# Designing a nanobody against a bacterial nucleotidyltransferase substrate-binding protein

Target, a bacterial nucleotidyltransferase substrate-binding protein (possibly one domain of it): MRKSEVVLKIQAFERALERLKEAVERAVDDLDKDGVIQRFEFTVELLWKTLKAVLEYHGVECYSPRNCIKEAFKANLIDDDEIIFDMLEDRNLSSHVYSKEMSEKIFERIKNVYLEYLERLDLRARL

Starting nanobody, numbered sequentially along the chain: DVQLVESGGGLVQPGGSLRLSCAASESIANILLLAWYRQGPGEQRELVAVITSRRTTFYADSVKGRFTISRDNAKNMVYLLMSNLRPEDTAVYYCNRLPRDPWGQGTQVTVSS

The two are predicted to dock like this:
């Protein structure tokens, strides 16, 4: 994959992350929190696909979300694969089984842990 | 479910320090994320600190620079070292898996002159 194509994927992830941050900052009621969860799901999808693209640029192939996250951790693109595995689990929960209690817990994890970790990432520096 | 038992709370003066402990009923070596929460009088329970098995940490803004979370997998323990304590840190403190477990009894921390 060409470097310019990888940069476009990184830019798409960065835009999704900024939109997620904005939703978290504005969230007040349950509808707002559902919007945060929706943006989180999209951001997590873009994250692992962007990691895949960066890995491929460096000659490393991966074939699934979990495998790509493991390879990204091995390649030092990320310093904690376990937080991202936790994000994937919450993304799956929000897509398949949904309750007010579950969504509130997912929202709190996004707000207090996931968003901060995602903001620490610097994928451009790894090209 | 993992049972988590909090201890080490007490009465302390403002500016003082205290170390809380959390003993797990199962090995924490395979537990990815562990956290401390607190609930002040008449308040909702809030997240205070998180630690992963990779030793990545997170802190609530209100405690950054004053509190340190750590884990000792060999002793099956999670700790919260609290420094420069303030009256607003008065709360019952709980540990949990972010949260994924039933809440324990907690341990009371009271900061008063």
């Amino acid at each position: 994959m060409r470097k310019s194509e990888v940069v476009l994927k990184i830019q798409a992830f960065e835009r999704a992350l900024e939109r997620l941050k904005e939703a978290v900052e504005r969230a007040v009621d349950d509808l707002d929190k559902d919007g945060v969860i929706q943006r989180f799901e999209f951001t997590v999808e873009l994250l692992w696909k962007t990691l895949k693209a960066v890995l491929e640029y460096h000659g490393v192939e991966c074939y699934s979300p979990r495998n790509c996250i493991k390879e990204a951790f091995k390649a030092n693109l990320i310093d904690d694969d376990e937080i991202i595995f936790d994000m994937l689990e919450d993304r799956n929960l929000s897509s398949h089984v949904y309750s007010k209690e579950m969504s509130e817990k997912i929202f709190e994890r996004i707000k207090n842990v996931y968003l901060e970790y995602l903001e620490r990432l610097d994928l451009r520096a790894r090209l | 479910d993992v049972q988590l038992v909090e201890s080490g709370g007490g009465l302390v003066q403002p500016g003082g320090s205290l170390r809380l402990s959390c003993a797990a009923s199962e090995s924490i070596a395979n537990i990815l994320l562990l956290a401390w929460y607190r609930q002040g009088p008449g308040e909702q329970r809030e997240l205070v600190a998180v630690i992963t098995s990779r030793r990545t940490t997170f802190y609530a803004d209100s405690v950054k620079g004053r509190f340190t979370i750590s884990r000792d997998n060999a002793k099956n323990m999670v700790y919260l070292l609290m420094s420069n304590l303030r009256p607003e840190d008065t709360a019952v403190y709980y540990c949990n898996r972010l949260p994924r477990d039933p809440w324990g009894q907690g341990t009371q921390v009271t900061v008063s002159s």

All structures and outcomes here are computed rather than measured, with each effect reflecting how a model rates the interface.

Round 1. What does T52->K do in the nanobody's CDR2? The threonine hydrogen-bonds to the target's D80 and rests against I83. Result: predicted binding is sharply reduced, and the starting design remains the current lead. The model cannot place the variant with confidence. A positive charge might seem suited to D80, but lysine is probably too long for this spot.

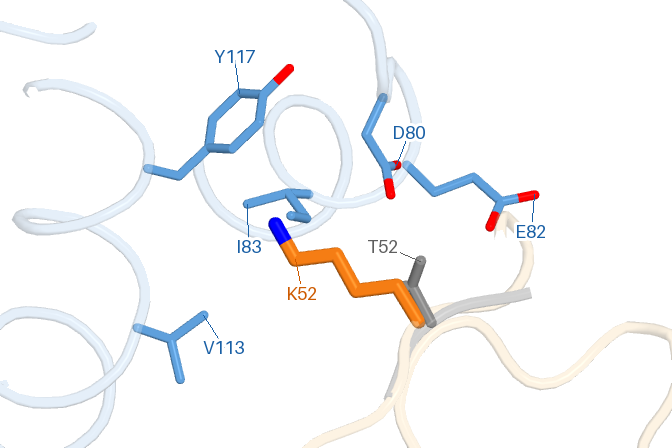
T52->K overlaid on the earlier pose near target D80, E82 and I83, with the old side chain gray, the new one orange and target residues blue. Here and below, any dashes link polar atoms that lie close in one sampled model; only those that persist from model to model count as bonds in the text.

Round 2. How does L98->I fare in CDR3? The leucine touches target R109 and V113, and a backbone hydrogen bond links it to R109. Result: the modelled interaction gets weaker. Isoleucine keeps only its packing against R109, while the binder's L33 loses D86 and its R100 loses salt bridges to D86 and D90. Branching closer to the backbone may shift the loop.

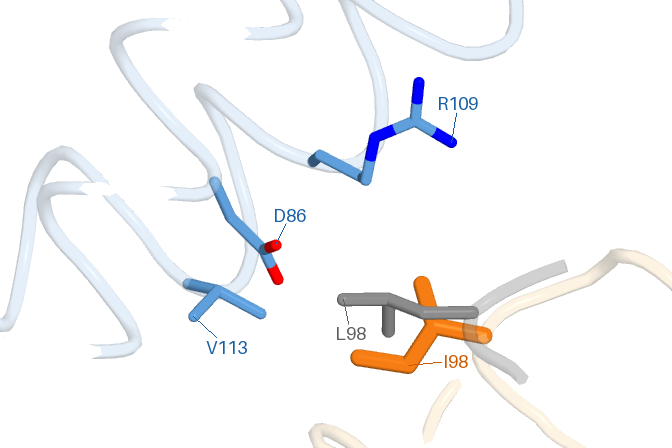
L98->I with target D86, R109 and V113.

Round 3. What happens with F58->S? This CDR2 phenylalanine nestles among the target's I83, V113, E116, Y117 and R120. Result: the variant underperforms by a wide margin in silico. No reliable binding arrangement emerges. Serine is small and polar, so it likely leaves bare the largely nonpolar patch that the ring covers.

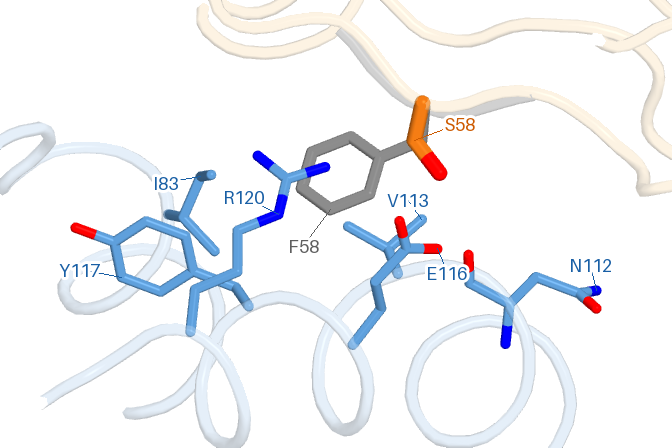
F58->S laid onto the earlier pose, with target I83, V113, E116, Y117 and R120.

Round 4. What is the effect of R54->N in CDR2? The arginine lies against target F73, D80 and E82 and forms salt bridges with D81 and E82. Result: predicted affinity decreases steeply. The nanobody's position becomes uncertain. Asparagine has neither the charge nor the reach of arginine, and this acidic cluster probably favors those properties.

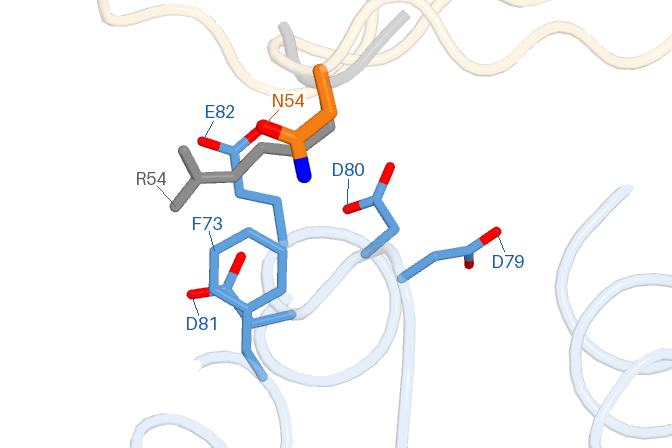
R54->N superimposed on the earlier pose, with target F73, D80, D81 and E82.

Round 5. Where does P99->D take the design? This CDR3 proline only grazes the target's K105 and R109. Result: the modelled interface improves greatly, and this variant becomes the current lead. Aspartate now sits against K105. A negative charge plausibly suits these basic neighbors, although removing proline's constraint on the backbone could also contribute.

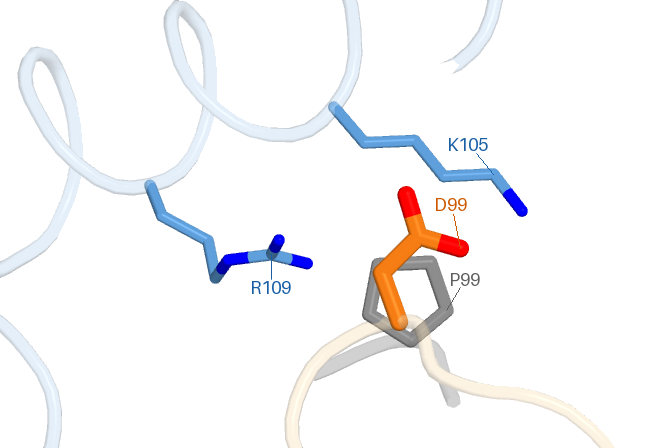
P99->D beside target K105 and R109.

Round 6. How does T52->S compare? In the current lead, the threonine hydrogen-bonds to target D80 and touches D80 and I83. Result: predicted binding is essentially unchanged, so threonine stays. Serine preserves the hydrogen bond and the I83 contact. This suggests that a small side chain with a hydroxyl is enough, and that threonine's methyl adds little.

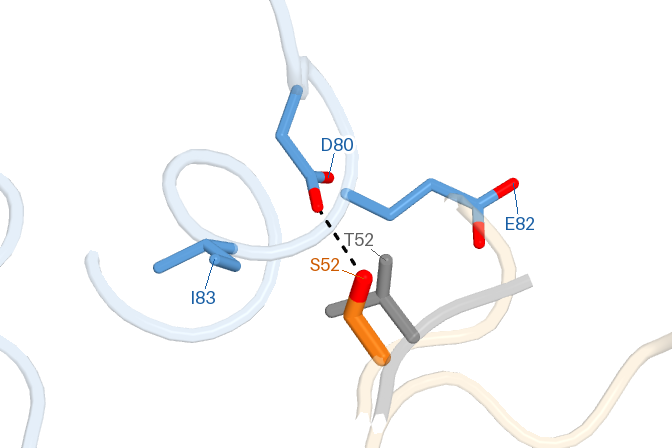
T52->S with target D80, E82 and I83.

Round 7. And what about T52->N? An amide replaces the hydroxyl-bearing side chain that meets target D80 and I83. Result: the modelled interaction gets much weaker. Asparagine still hydrogen-bonds to D80 but touches E82 in place of I83. The binder's R54 loses its packing against D80 and E82, and T56 loses its hydrogen bond to D80, though D101 gains a salt bridge to target K105. The larger group seems to unsettle its CDR2 neighbors.

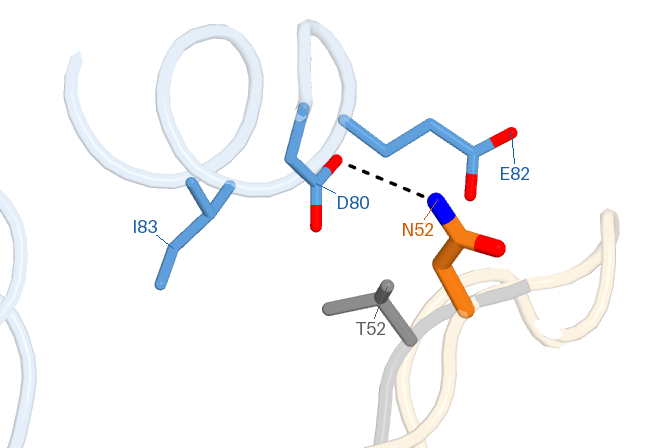
T52->N among target D80, E82 and I83.

Round 8. What follows from T56->R? This CDR2 threonine also hydrogen-bonds to target D80 and contacts D80 and I83. Result: the modelled interface deteriorates badly. Arginine forms a salt bridge with D79 but gives up D80 and approaches the positively charged R120. Although the binder's L33 picks up I83, T57 loses its backbone hydrogen bond to R120, and F58 loses V113 and R120. Bulk and charge repulsion may both disturb the loop.

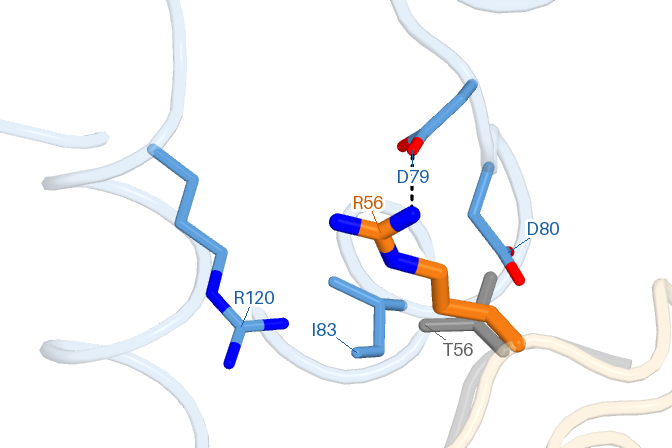
T56->R with target D79, D80, I83 and R120.

Round 9. How does the interface respond to V50->Y? The valine, in CDR2, makes only glancing contact with target V113. Result: there is a large decrease in predicted affinity. The model finds no convincing placement for the nanobody. A light contact need not mean spare room, and tyrosine probably crowds the area where the binder's F58 sits.

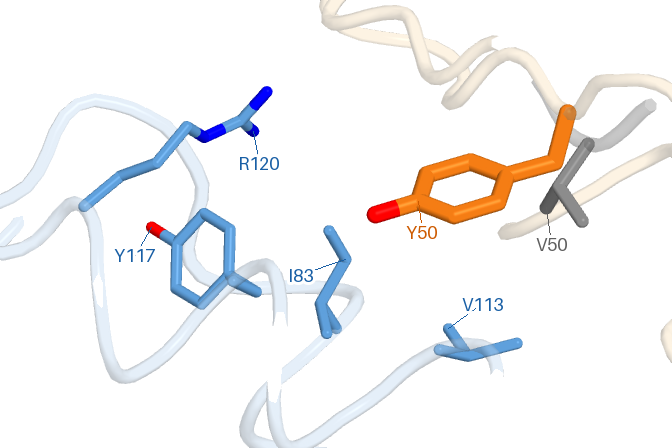
V50->Y with target I83, V113, Y117 and R120.

Round 10. What does R54->T bring? It replaces the arginine that lies along target F73, D80 and E82 and pairs with the charges of D81 and E82. Result: predicted binding is greatly reduced. Threonine makes only a hydrogen bond to D80. The binder's T56 also loses its packing against D80 and I83, and T57 its backbone bond to R120. As with asparagine, a short neutral group apparently cannot stand in for arginine.

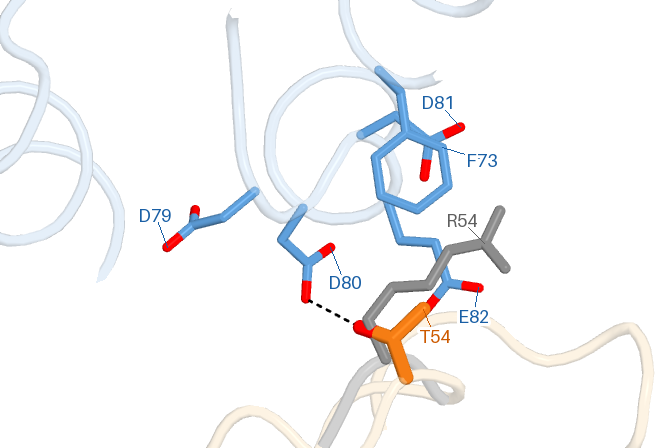
R54->T with target F73, D80, D81 and E82.

Round 11. How does F58->Y play out? It adds a hydroxyl to the ring surrounded by target I83, V113, E116, Y117 and R120. Result: the variant performs about as well in silico, and phenylalanine is kept. Tyrosine retains these partners except V113. The binder's L33 gains I83, while T56 loses I83 and T57 loses its bond to R120. Set beside the serine variant, this points to the large ring as the important feature.

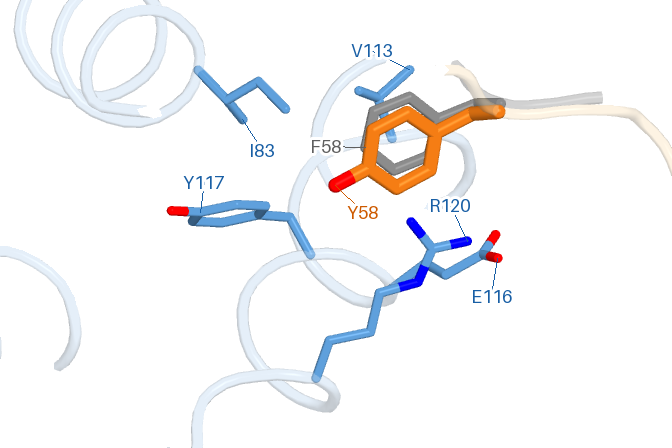
F58->Y amid target I83, V113, E116, Y117 and R120.

Round 12. What does L32->N do in CDR1? The leucine leans on the target's E82. Result: predicted affinity barely moves, and the change is not adopted. Asparagine keeps that contact and adds a hydrogen bond to D86, while the binder's L33 gains I83. However, S53 loses its hydrogen bond to E82, R54 its salt bridge to E82, and T56 its contact with I83. The gains and losses may cancel.

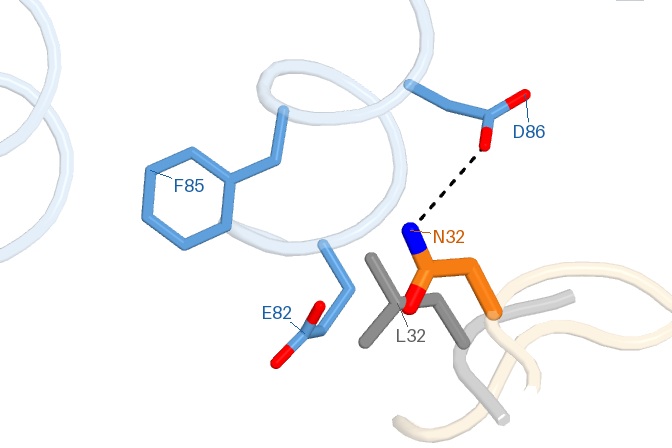
L32->N with target E82, F85 and D86.

Round 13. What comes of T52->H? A ring takes the place of the threonine that hydrogen-bonds to target D80 and touches I83. Result: the variant heavily underperforms the current lead in silico. Its placement on the target is unreliable. Lysine, asparagine and histidine differ chemically but are all larger than threonine, so limited space is the likeliest shared explanation.

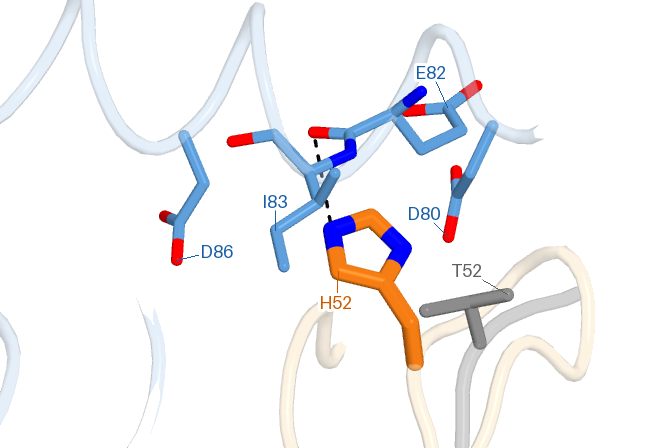
T52->H overlaid on the earlier pose, with target D80, E82, I83 and D86.

Round 14. What is the outcome of D101->G? This CDR3 aspartate has no consistent partner on the target. Result: the modelled interaction gets stronger, and the change joins P99->D in the current lead. Glycine has no lasting contact either, but the binder's neighboring R100 now touches target E89. The effect is probably indirect: a more flexible backbone, or one less negative charge, may help R100 settle among acidic residues.

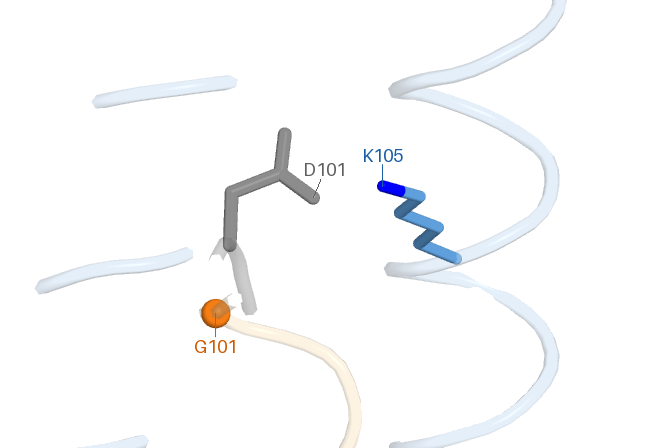
D101->G shown with target K105.

Round 15. How does T52->S behave in the updated lead? The threonine still hydrogen-bonds to target D80 and lies against D80 and I83. Result: predicted binding is again about level, and threonine remains. Serine holds the same hydrogen bond and the I83 contact, supporting the idea that either small hydroxyl side chain fits.

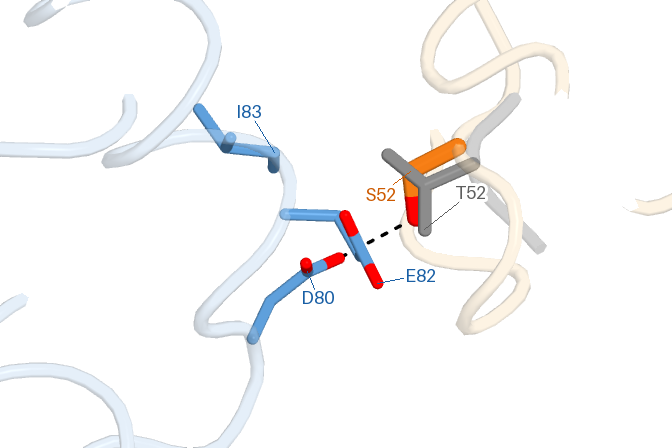
T52->S in the updated lead, with target D80, E82 and I83.

Round 16. What happens with R54->V? A nonpolar group replaces the arginine that touches target F73, D80 and E82 and salt-bridges D81 and E82. Result: predicted affinity decreases. Valine merely rests against D80, consistent with a need for length and positive charge. The contacts do not explain why the drop is milder than with asparagine or threonine, which were tried on earlier leads.

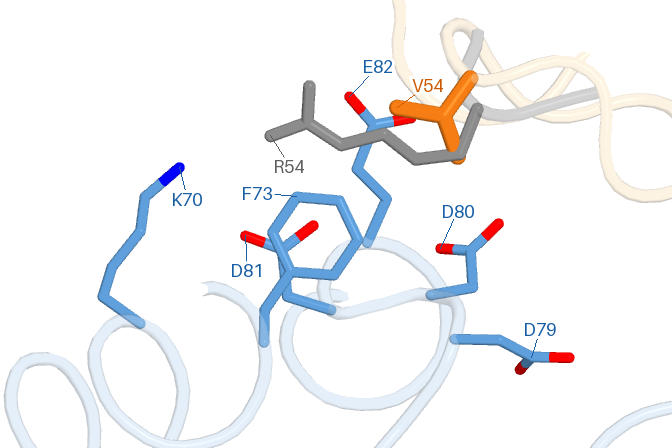
R54->V with target F73, D80, D81 and E82.

Round 17. What does L32->R produce? The CDR1 leucine's only partner is target E82. Result: the variant outperforms the current lead in silico and takes its place. Arginine lies along E82, F85 and D86 and forms salt bridges with E82 and E89. It also nears the target's positive R66, and the binder's S53 and R54 lose their polar links to E82. Since asparagine made little difference, arginine's reach and charge likely outweigh those costs.

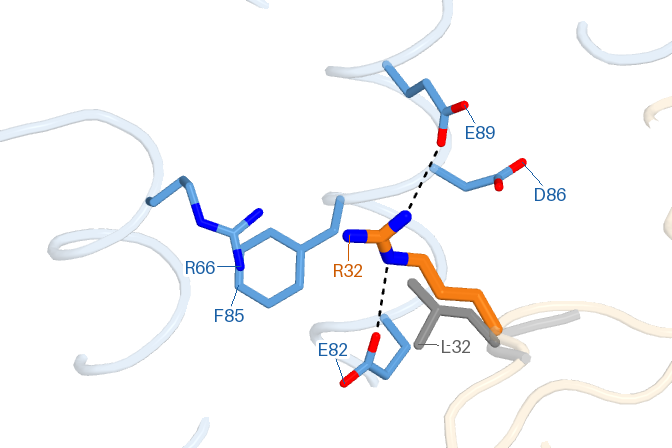
L32->R with target R66, E82, F85, D86 and E89.

Round 18. How does L33->N fare next door? This CDR1 leucine sits against target I83 and D86. Result: the modelled interface deteriorates, so leucine stays. Asparagine hydrogen-bonds to D86, and the binder's R32 gains a salt bridge there. But both position 33 and F58 lose I83, and R100 loses its hydrogen bond to the D86 backbone. Nonpolar cover over I83 seems worth more than the added polar contacts.

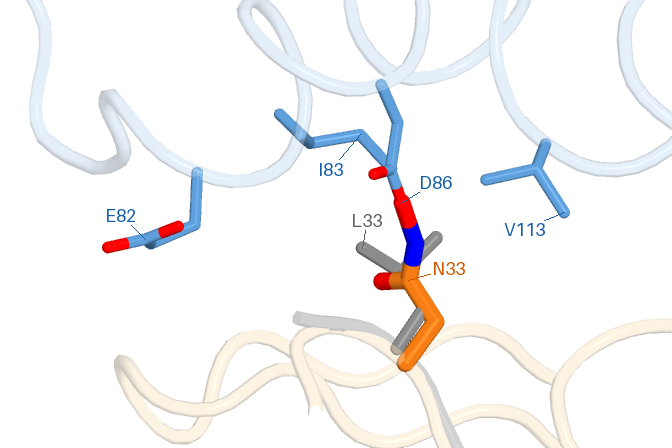
L33->N with target E82, I83, D86 and V113.

The best design overall is the one from round 17, carrying L32->R + P99->D + D101->G. Its predicted binding is greatly improved over the start, and the model is confident in its interface.

Final nanobody: DVQLVESGGGLVQPGGSLRLSCAASESIANIRLLAWYRQGPGEQRELVAVITSRRTTFYADSVKGRFTISRDNAKNMVYLLMSNLRPEDTAVYYCNRLDRGPWGQGTQVTVSS

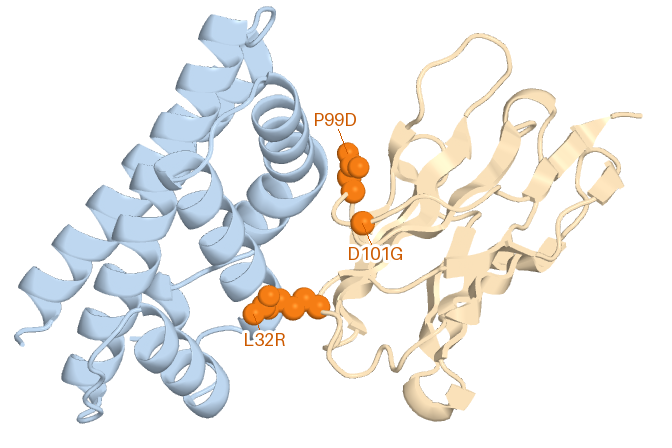
The whole final complex, with the target pale blue, the binder pale orange and side chains that differ from the start as orange spheres.

So what does this target want? The predictions favor charges matched to each part of its surface. Long, positive side chains suit the acidic stretch: in the final model, binder R54 pairs with target D81, R32 with E82 and E89, and R100 with D86, E89 and D90, though R100 itself is never varied. At position 99 they favor aspartate, which in that model salt-bridges K105 and shares a backbone hydrogen bond with R109. Glycine is preferred to aspartate at 101.

They also favor nonpolar cover around target I83 and V113, from phenylalanine or tyrosine at binder position 58 and leucine at 33 and 98. Target D80 appears best served by small hydroxyl side chains, with threonine or serine at 52 and threonine at 56.

The changes to avoid, according to the predictions, are added bulk at binder positions 50, 52 and 56, short neutral residues at 54, small polar replacements at 33 and 58, and isoleucine at 98. A new hydrogen bond or salt bridge is no guarantee of a gain, so check what the neighboring residues lose.